Interviewer: The target is bacterial D,D-heptose 1,7-bisphosphate phosphatase: MRRALFLDRDGVINKEVNYLHKIQDFEFIEGIFETCRFFQDRNYLLIVVTNQSGIGRNIYSEDDFRILNDWMLQQFERQGVKINKVYYSPFHPKYGVGKYLHDSWCRKPNPGMLIQARDEFNINFCKSILVGDKESDIEAGLNAGVMLNVLVRSGHIINENVTKANAIIDSILGLPNFVYTLDFID

The starting minibinder is: MTLAELLIEIKKLFKSIKGKKKFNKKKYKLYIRIHSYSWRAKNEKDEKKKQEYLAKAEKLVIEAKKV

The predicted pose of the binder on its target:
Amino acid sequence: MRRALFLDRDGVINKEVNYLHKIQDFEFIEGIFETCRFFQDRNYLLIVVTNQSGIGRNIYSEDDFRILNDWMLQQFERQGVKINKVYYSPFHPKYGVGKYLHDSWCRKPNPGMLIQARDEFNINFCKSILVGDKESDIEAGLNAGVMLNVLVRSGHIINENVTKANAIIDSILGLPNFVYTLDFID
Amino acid sequence: MTLAELLIEIKKLFKSIKGKKKFNKKKYKLYIRIHSYSWRAKNEKDEKKKQEYLAKAEKLVIEAKKV
């Protein structure tokens, strides 16, 4: 079985910008490439799981998302990082338009994208990590059975007093040192 | 409890998890949370907030010993 680092995109990989869909507005968060290399070198799969309700709300298209995503993956490759898969959910249960109006199993906090990744890559959730900037990310990881669910301060404002996250760190930059001092990586 | 005392307790707790034939998932999740509070306490400049993190970690250490 494989281990995975599951990454939210917005607030973890890139700075949070509302309905980000243009390359010119995309800014990588400090330490993302180094952190990804650290886990890649330790045989973690690198998997992105992102809610993209801007698609379902007709704010940007699936083609807009694909263009930005392909560019992002190219930047990772230039930095020696292979993102193994990007999962996204275009749905919204309240504001989705047409076929996108629904409470999708794949939309976080539902675990559908994580379960799909598990089945596709034969992932052991007990040895896997999820990093998100919202409580819904943490809930998706917990619902799927991911062992280490980490909340970052680098995106949305978080409530440390009520979070179900296993851990809180300032940003993705701190993840290698946090995990190393935890003895999580065998 | 001081940070130094907490780090000793964290080390003992990990040894108690690693030394068992059957993996204790519940105790390990408590260990992760305790480690997170020690991490936050170590990096906290506000002494009052640092002591709050240490107090929360201490309560979890007590809980983890019962698991």
């Amino acid at each position: 079985m494989r281990r995975a680092l599951f990454l939210d995109r917005d607030g973890v990989i890139n700075k949070e910008v509302n309905y980000l869909h243009k390359i010119q507005d995309f800014e990588f968060i400090e330490g993302i490439f180094e952190t990804c290399r650290f886990f890649q070198d330790r045989n973690y799969l690198l998997i992105v799981v992102t809610n993209q309700s801007g698609i379902g709300r007709n704010i940007y298209s699936e083609d807009d998302f694909r263009i930005l995503n392909d560019w992002m993956l190219q930047q990772f490759e230039r930095q020696g990082v292979k993102i193994n898969k990007v999962y996204y959910s275009p749905f919204h249960p309240k504001y989705g338009v047409g076929k996108y109006l629904h409470d999708s199993w794949c939309r976080k906090p539902n675990p559908g994208m994580l379960i799909q990744a598990r089945d596709e890559f034969n992932i052991n959730f007990c040895k896997s990590i999820l990093v998100g900037d919202k409580e819904s990310d943490i809930e998706a990881g917990l619902n799927a059975g991911v062992m280490l669910n980490v909340l970052v301060r680098s995106g949305h404002i978080i409530n440390e007093n009520v979070t179900k996250a296993n851990a809180i760190i300032d940003s993705i930059l701190g993840l290698p040192n946090f995990v190393y001092t935890l003895d999580f990586i065998d | 409890m001081t940070l130094a005392e907490l780090l000793i307790e964290i080390k003992k707790l990990f040894k108690s998890i690693k030394g068992k034939k059957k993996f204790n998932k519940k105790k390990y999740k408590l260990y992760i949370r305790i480690h997170s509070y020690s991490w936050r306490a170590k990096n906290e400049k506000d002494e009052k907030k640092k002591q709050e993190y240490l107090a929360k970690a201490e309560k979890l250490v007590i809980e983890a010993k019962k698991v």

Designer: All structures and outcomes here are computed, not measured.

Interviewer: Binder Ala57, in helix 3, has no stable contact with the target. Does Ala57→Gly help or hurt?

Designer: It is predicted to help, and this mutant becomes the baseline. Glycine makes no stable contact either, so the contacts don't explain the gain.

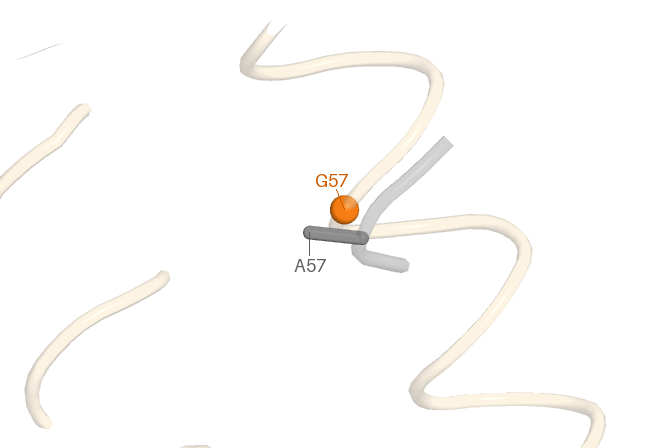
Ala57→Gly, with the old side chain gray and the new orange; target residues, blue in close-ups, are too distant to appear. Dashes in these pictures mark polar contacts in a single prediction; the text goes by what most predictions agree on, which may be fewer bonds.

Interviewer: Binder Lys29, in helix 2, rests against target Met147. Does Lys29→Leu damage the interface?

Designer: No, predicted binding benefits, and the change joins the baseline. Leucine only grazes target Met147 and Asn166, and binder His35 loses a hydrogen bond to the target's Phe178 backbone. Perhaps an uncharged, helix-friendly residue suits the spot beside methionine.

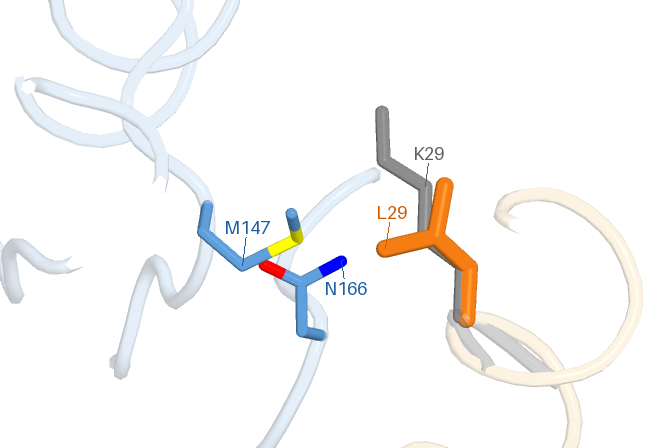
Lys29→Leu beside target Met147 and Asn166.

Interviewer: Binder Tyr28, also in helix 2, lies against target Met147 and Phe184. Is Tyr28→Phe an improvement over the baseline?

Designer: No, it's a predicted step backward. Phenylalanine keeps both contacts, which suggests that the tyrosine hydroxyl adds something beyond ring packing.

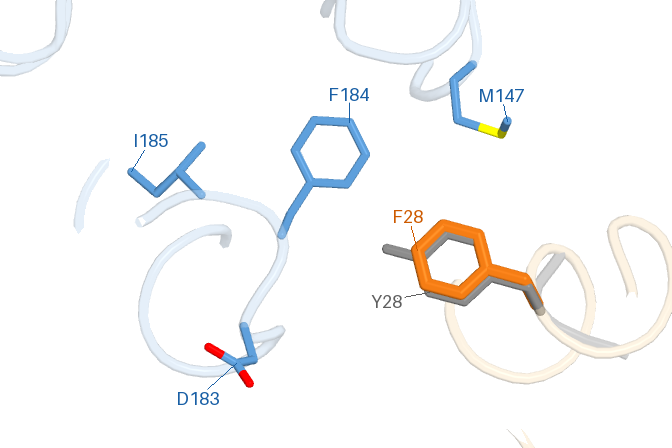
Tyr28→Phe with target Met147, Asp183, Phe184 and Ile185.

Interviewer: Further along helix 2, binder Arg40 forms a salt bridge with target Glu160 and touches Ile168. Does Arg40→Phe improve complementarity?

Designer: No, predicted binding worsens sharply. The binder can no longer be placed reliably, probably because a rigid, neutral ring cannot replace the charge pairing.

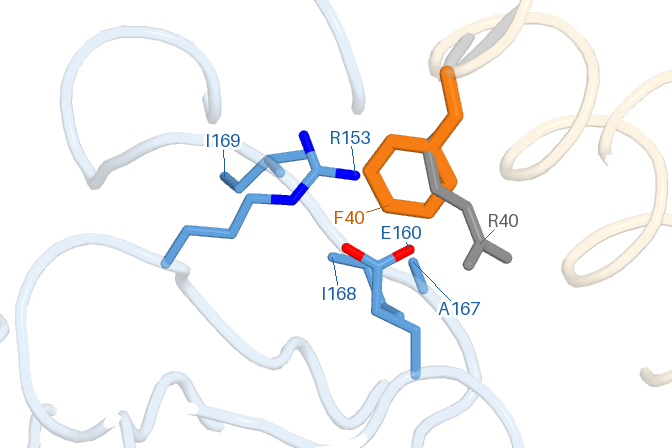
Arg40→Phe overlaid on the earlier pose, near target Arg153, Glu160 and Ile168.

Interviewer: Back at binder Tyr28, against target Met147 and Phe184, does Tyr28→Val help or hurt?

Designer: It hurts in the prediction. Valine makes no lasting target contact, presumably because it is too short. Binder His35 regains its bond to the target's Phe178 backbone, but that doesn't compensate.

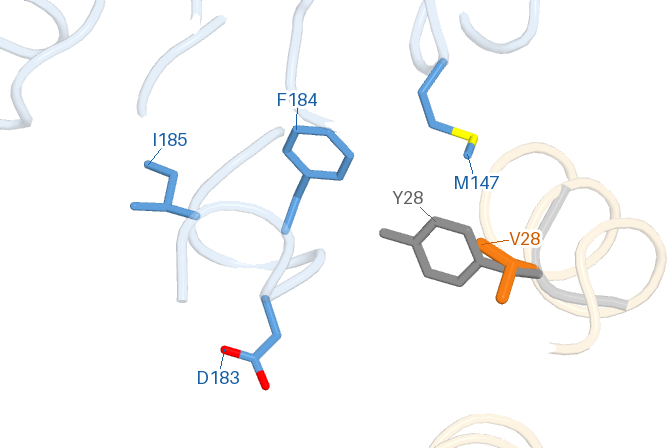
Tyr28→Val with target Met147, Phe184 and Ile185.

Interviewer: Can you tell me whether Tyr28→Leu damages that same contact patch?

Designer: Yes, modelled binding suffers, so tyrosine stays. Leucine reaches target Met147 but misses Phe184. Hydrophobic character alone seems insufficient here.

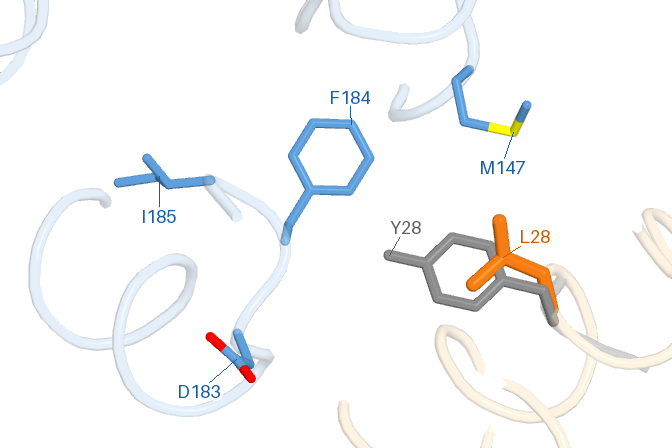
Tyr28→Leu with target Met147, Phe184 and Ile185.

Interviewer: Binder Trp39, in helix 2, covers target Ile169, Asn177 and Phe178. Is Trp39→Leu an improvement?

Designer: No, it's a large predicted step backward. No trustworthy binding arrangement emerges. Leucine probably cannot fill the space that the broad indole ring occupies.

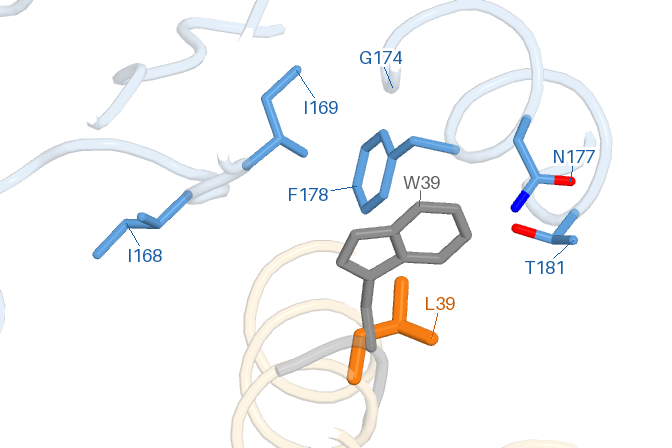
Trp39→Leu with target Ile169, Asn177, Phe178 and Thr181.

Interviewer: Binder His35, in helix 2, touches target Phe178, Thr181 and Leu182, and hydrogen-bonds to that threonine. Does His35→Tyr improve the fit?

Designer: No, predicted binding is about unchanged, so the baseline stands. Tyrosine keeps those contacts and the hydrogen bond, while binder Phe23 picks up target Ile185. The site apparently has room for a larger ring.

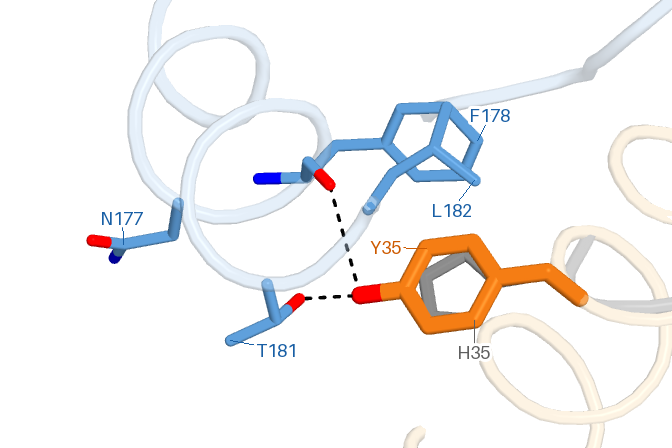
His35→Tyr with target Phe178, Thr181 and Leu182.

Interviewer: Binder Tyr53, in helix 3, hydrogen-bonds to target Arg153 and Glu160. Does Tyr53→His help or hurt?

Designer: It is predicted to hurt badly. Histidine holds neither partner. Although it can form hydrogen bonds, it likely falls short of where the tyrosine hydroxyl reaches.

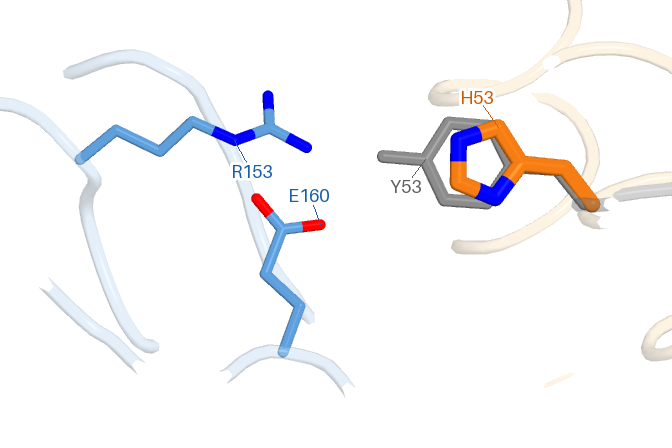
Tyr53→His with target Arg153 and Glu160.

Interviewer: Binder Ser36, in helix 2, sits against target Ala167 and Phe178 and hydrogen-bonds to the target's Ile168 backbone. Does Ser36→Phe damage the interface?

Designer: Yes, binding is expected to suffer severely, and the binder's placement becomes uncertain. Serine fits close against a target strand, where phenylalanine would probably clash as well as forfeit the hydroxyl.

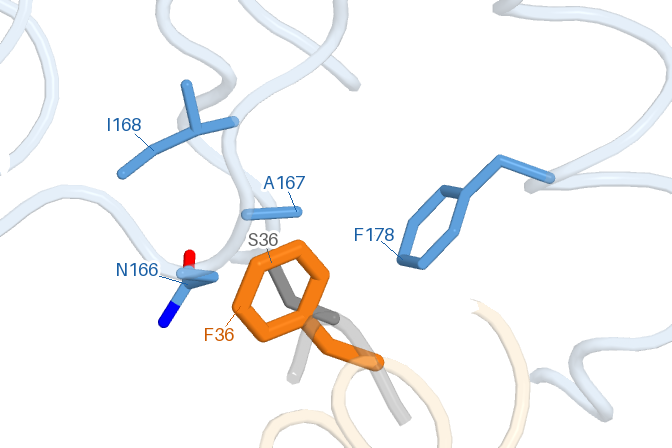
Ser36→Phe overlaid on the earlier pose, near target Ala167, Ile168 and Phe178.

Interviewer: Binder His35 still meets target Phe178, Thr181 and Leu182. Is His35→Ile better than the baseline?

Designer: No, it's a major predicted setback. Isoleucine touches target Phe178 and Thr181 but loses Leu182 and the hydrogen bond. Binder Ile32 gains target Leu148 and Phe178, yet binder Tyr28 loses its packing and binder Tyr31 its bond to the target's Leu182 backbone. A branched side chain in place of a flat ring may unsettle how the helix sits.

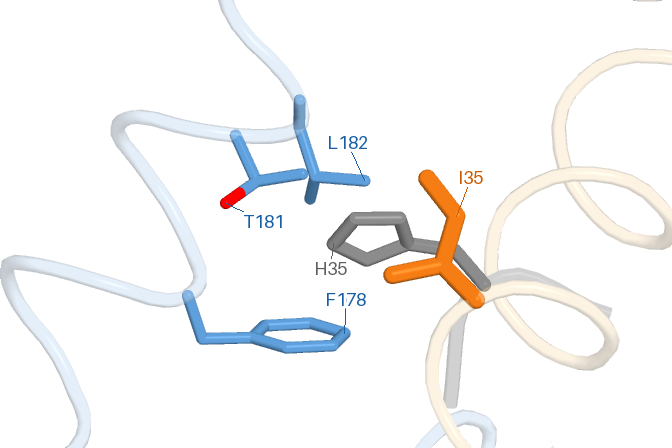
His35→Ile with target Phe178, Thr181 and Leu182.

Interviewer: Binder Leu13, in helix 1, has no persistent target contact. Does Leu13→Ile improve complementarity?

Designer: No, computed binding is essentially unchanged, and leucine stays. Isoleucine doesn't engage the target either, consistent with a mild swap outside the interface.

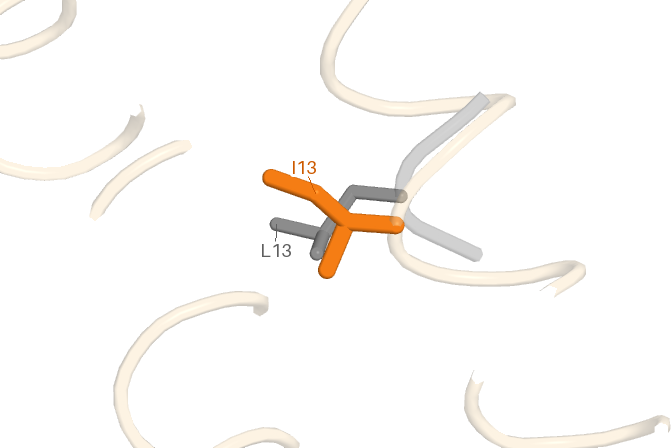
Leu13→Ile, with no target residue near enough to draw.

Interviewer: Binder Leu29 just brushes target Met147 and Asn166. Does Leu29→Ala help or hurt?

Designer: It hurts predicted binding. Alanine loses those light contacts, although binder Ile32 gains one with target Met147. Leucine's extra nonpolar bulk may matter more than its glancing contacts suggest.

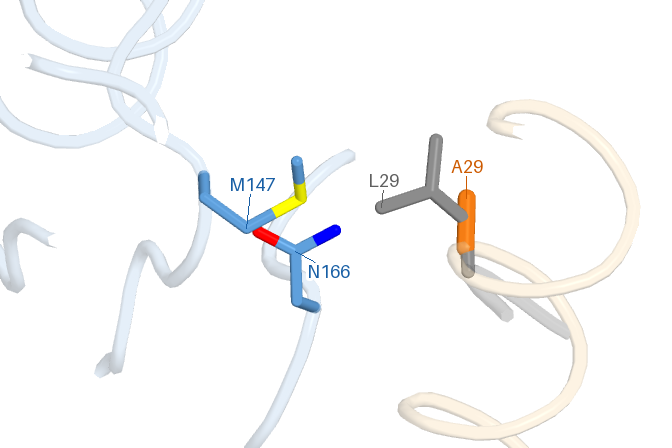
Leu29→Ala beside target Met147 and Asn166.

Interviewer: Does His35→Asp damage the interface where the binder's histidine meets target Phe178, Thr181 and Leu182?

Designer: Yes, modelled binding suffers greatly, with no dependable bound arrangement. Burying a short, negatively charged side chain against this largely hydrophobic patch is probably costly.

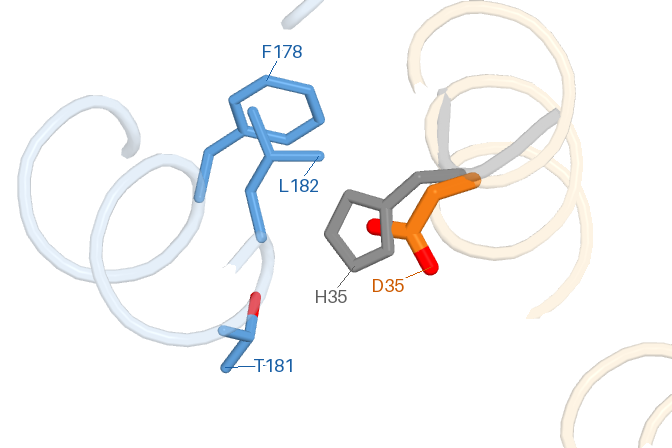
His35→Asp overlaid on the earlier pose, near target Phe178, Thr181 and Leu182.

Interviewer: At that same histidine, with its hydrogen bond to target Thr181, is His35→Phe an improvement?

Designer: Yes, a predicted improvement, and it becomes the baseline. Phenylalanine contacts target Phe178, Thr181 and Leu182 without the hydrogen bond, and binder Trp39 trades target Ile169 for Thr181. Since tyrosine only matches histidine and isoleucine does far worse, the site seems to prefer a ring that is wholly nonpolar.

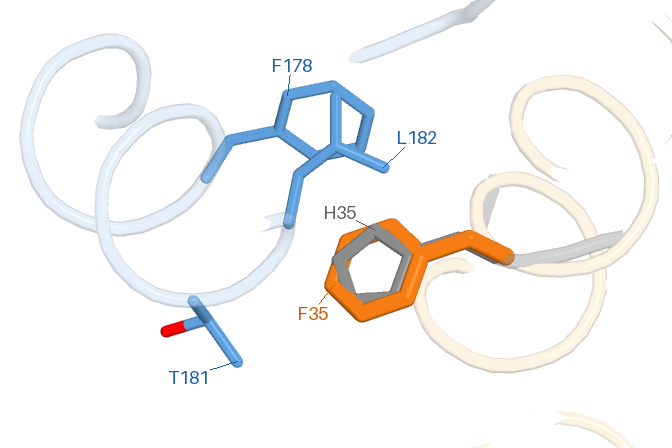
His35→Phe with target Phe178, Thr181 and Leu182.

Interviewer: Binder Arg40 pairs with target Glu160 and touches Ile168, but also lies near the target's positively charged Arg153. Does Arg40→Ile improve complementarity?

Designer: No, predicted binding worsens greatly. Isoleucine keeps only target Ile168, and the binder shifts. Its Leu7 now meets target Thr181, and its Ile10 and Lys11 meet target Leu182. Meanwhile binder Phe14 leaves target Asp183, binder Tyr28 leaves target Phe184, and binder Tyr31 loses its bond to the target backbone. The salt bridge seems to outweigh any repulsion between the arginines.

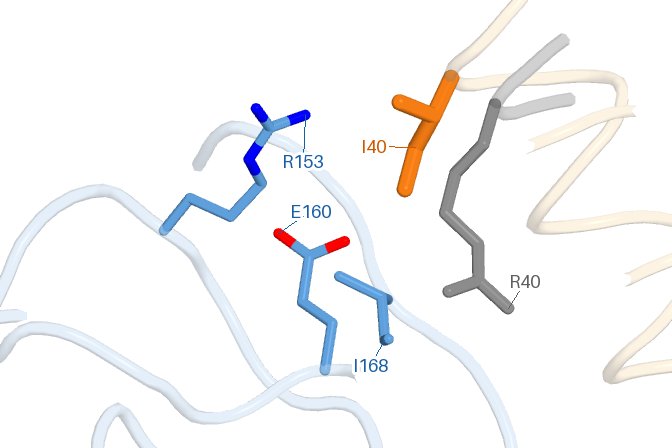
Arg40→Ile with target Arg153, Glu160 and Ile168.

Interviewer: With binder Arg40 still bridging to target Glu160, does Arg40→Val help or hurt?

Designer: It is predicted to hurt severely, so arginine stays. Valine merely skims target Arg153 and Ile168. As with phenylalanine and isoleucine, the missing charge pair is the likely cause.

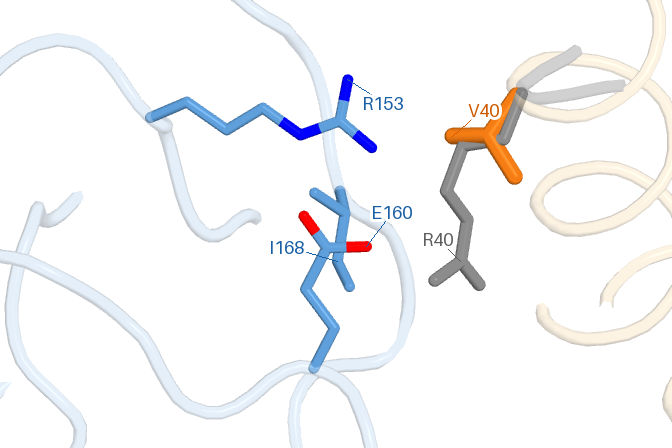
Arg40→Val with target Arg153, Glu160 and Ile168.

Interviewer: Which design comes out best overall?

Designer: The one carrying Ala57→Gly + Lys29→Leu + His35→Phe. It is predicted to be far better than the start, with a confidently modelled interface.

Its sequence is: MTLAELLIEIKKLFKSIKGKKKFNKKKYLLYIRIFSYSWRAKNEKDEKKKQEYLAKGEKLVIEAKKV

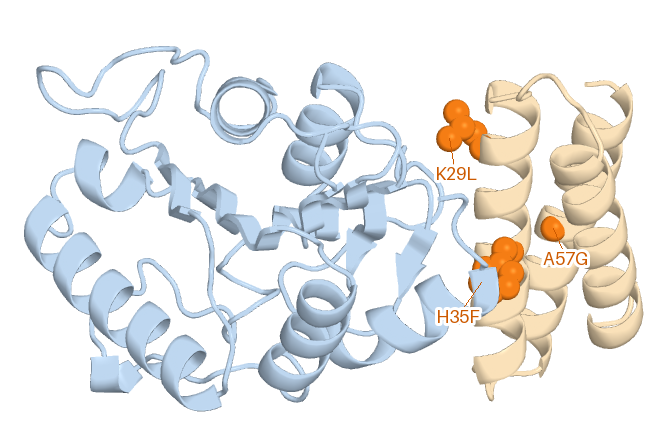
The final complex, with the target pale blue, the binder pale orange and the side chains that differ from the start as orange spheres.

Interviewer: What does this target want from a binder?

Designer: The predictions favor an aromatic face on binder helix 2. Phe35 and Trp39 cover the target helix around Phe178 and Thr181. Binder Tyr28 lies against target Met147, Phe184 and Ile185, and in the final model it hydrogen-bonds to that isoleucine's backbone, which may explain its edge over phenylalanine.

They also favor polar groups with suitable reach: a small Ser36 on the binder for the target's Ile168 backbone, a long, positive Arg40 for target Glu160, and Tyr53 for target Arg153 and Glu160. At the rim, leucine does best of the residues tried at binder position 29, while binder Gly57 is favored for no reason visible in the contacts.

On the binder, the predictions argue against shrinking the aromatics at 28, 39 and 53, adding bulk at 36, swapping the charge at 40 for a hydrophobic side chain, or replacing the ring at 35 with a branched or acidic one.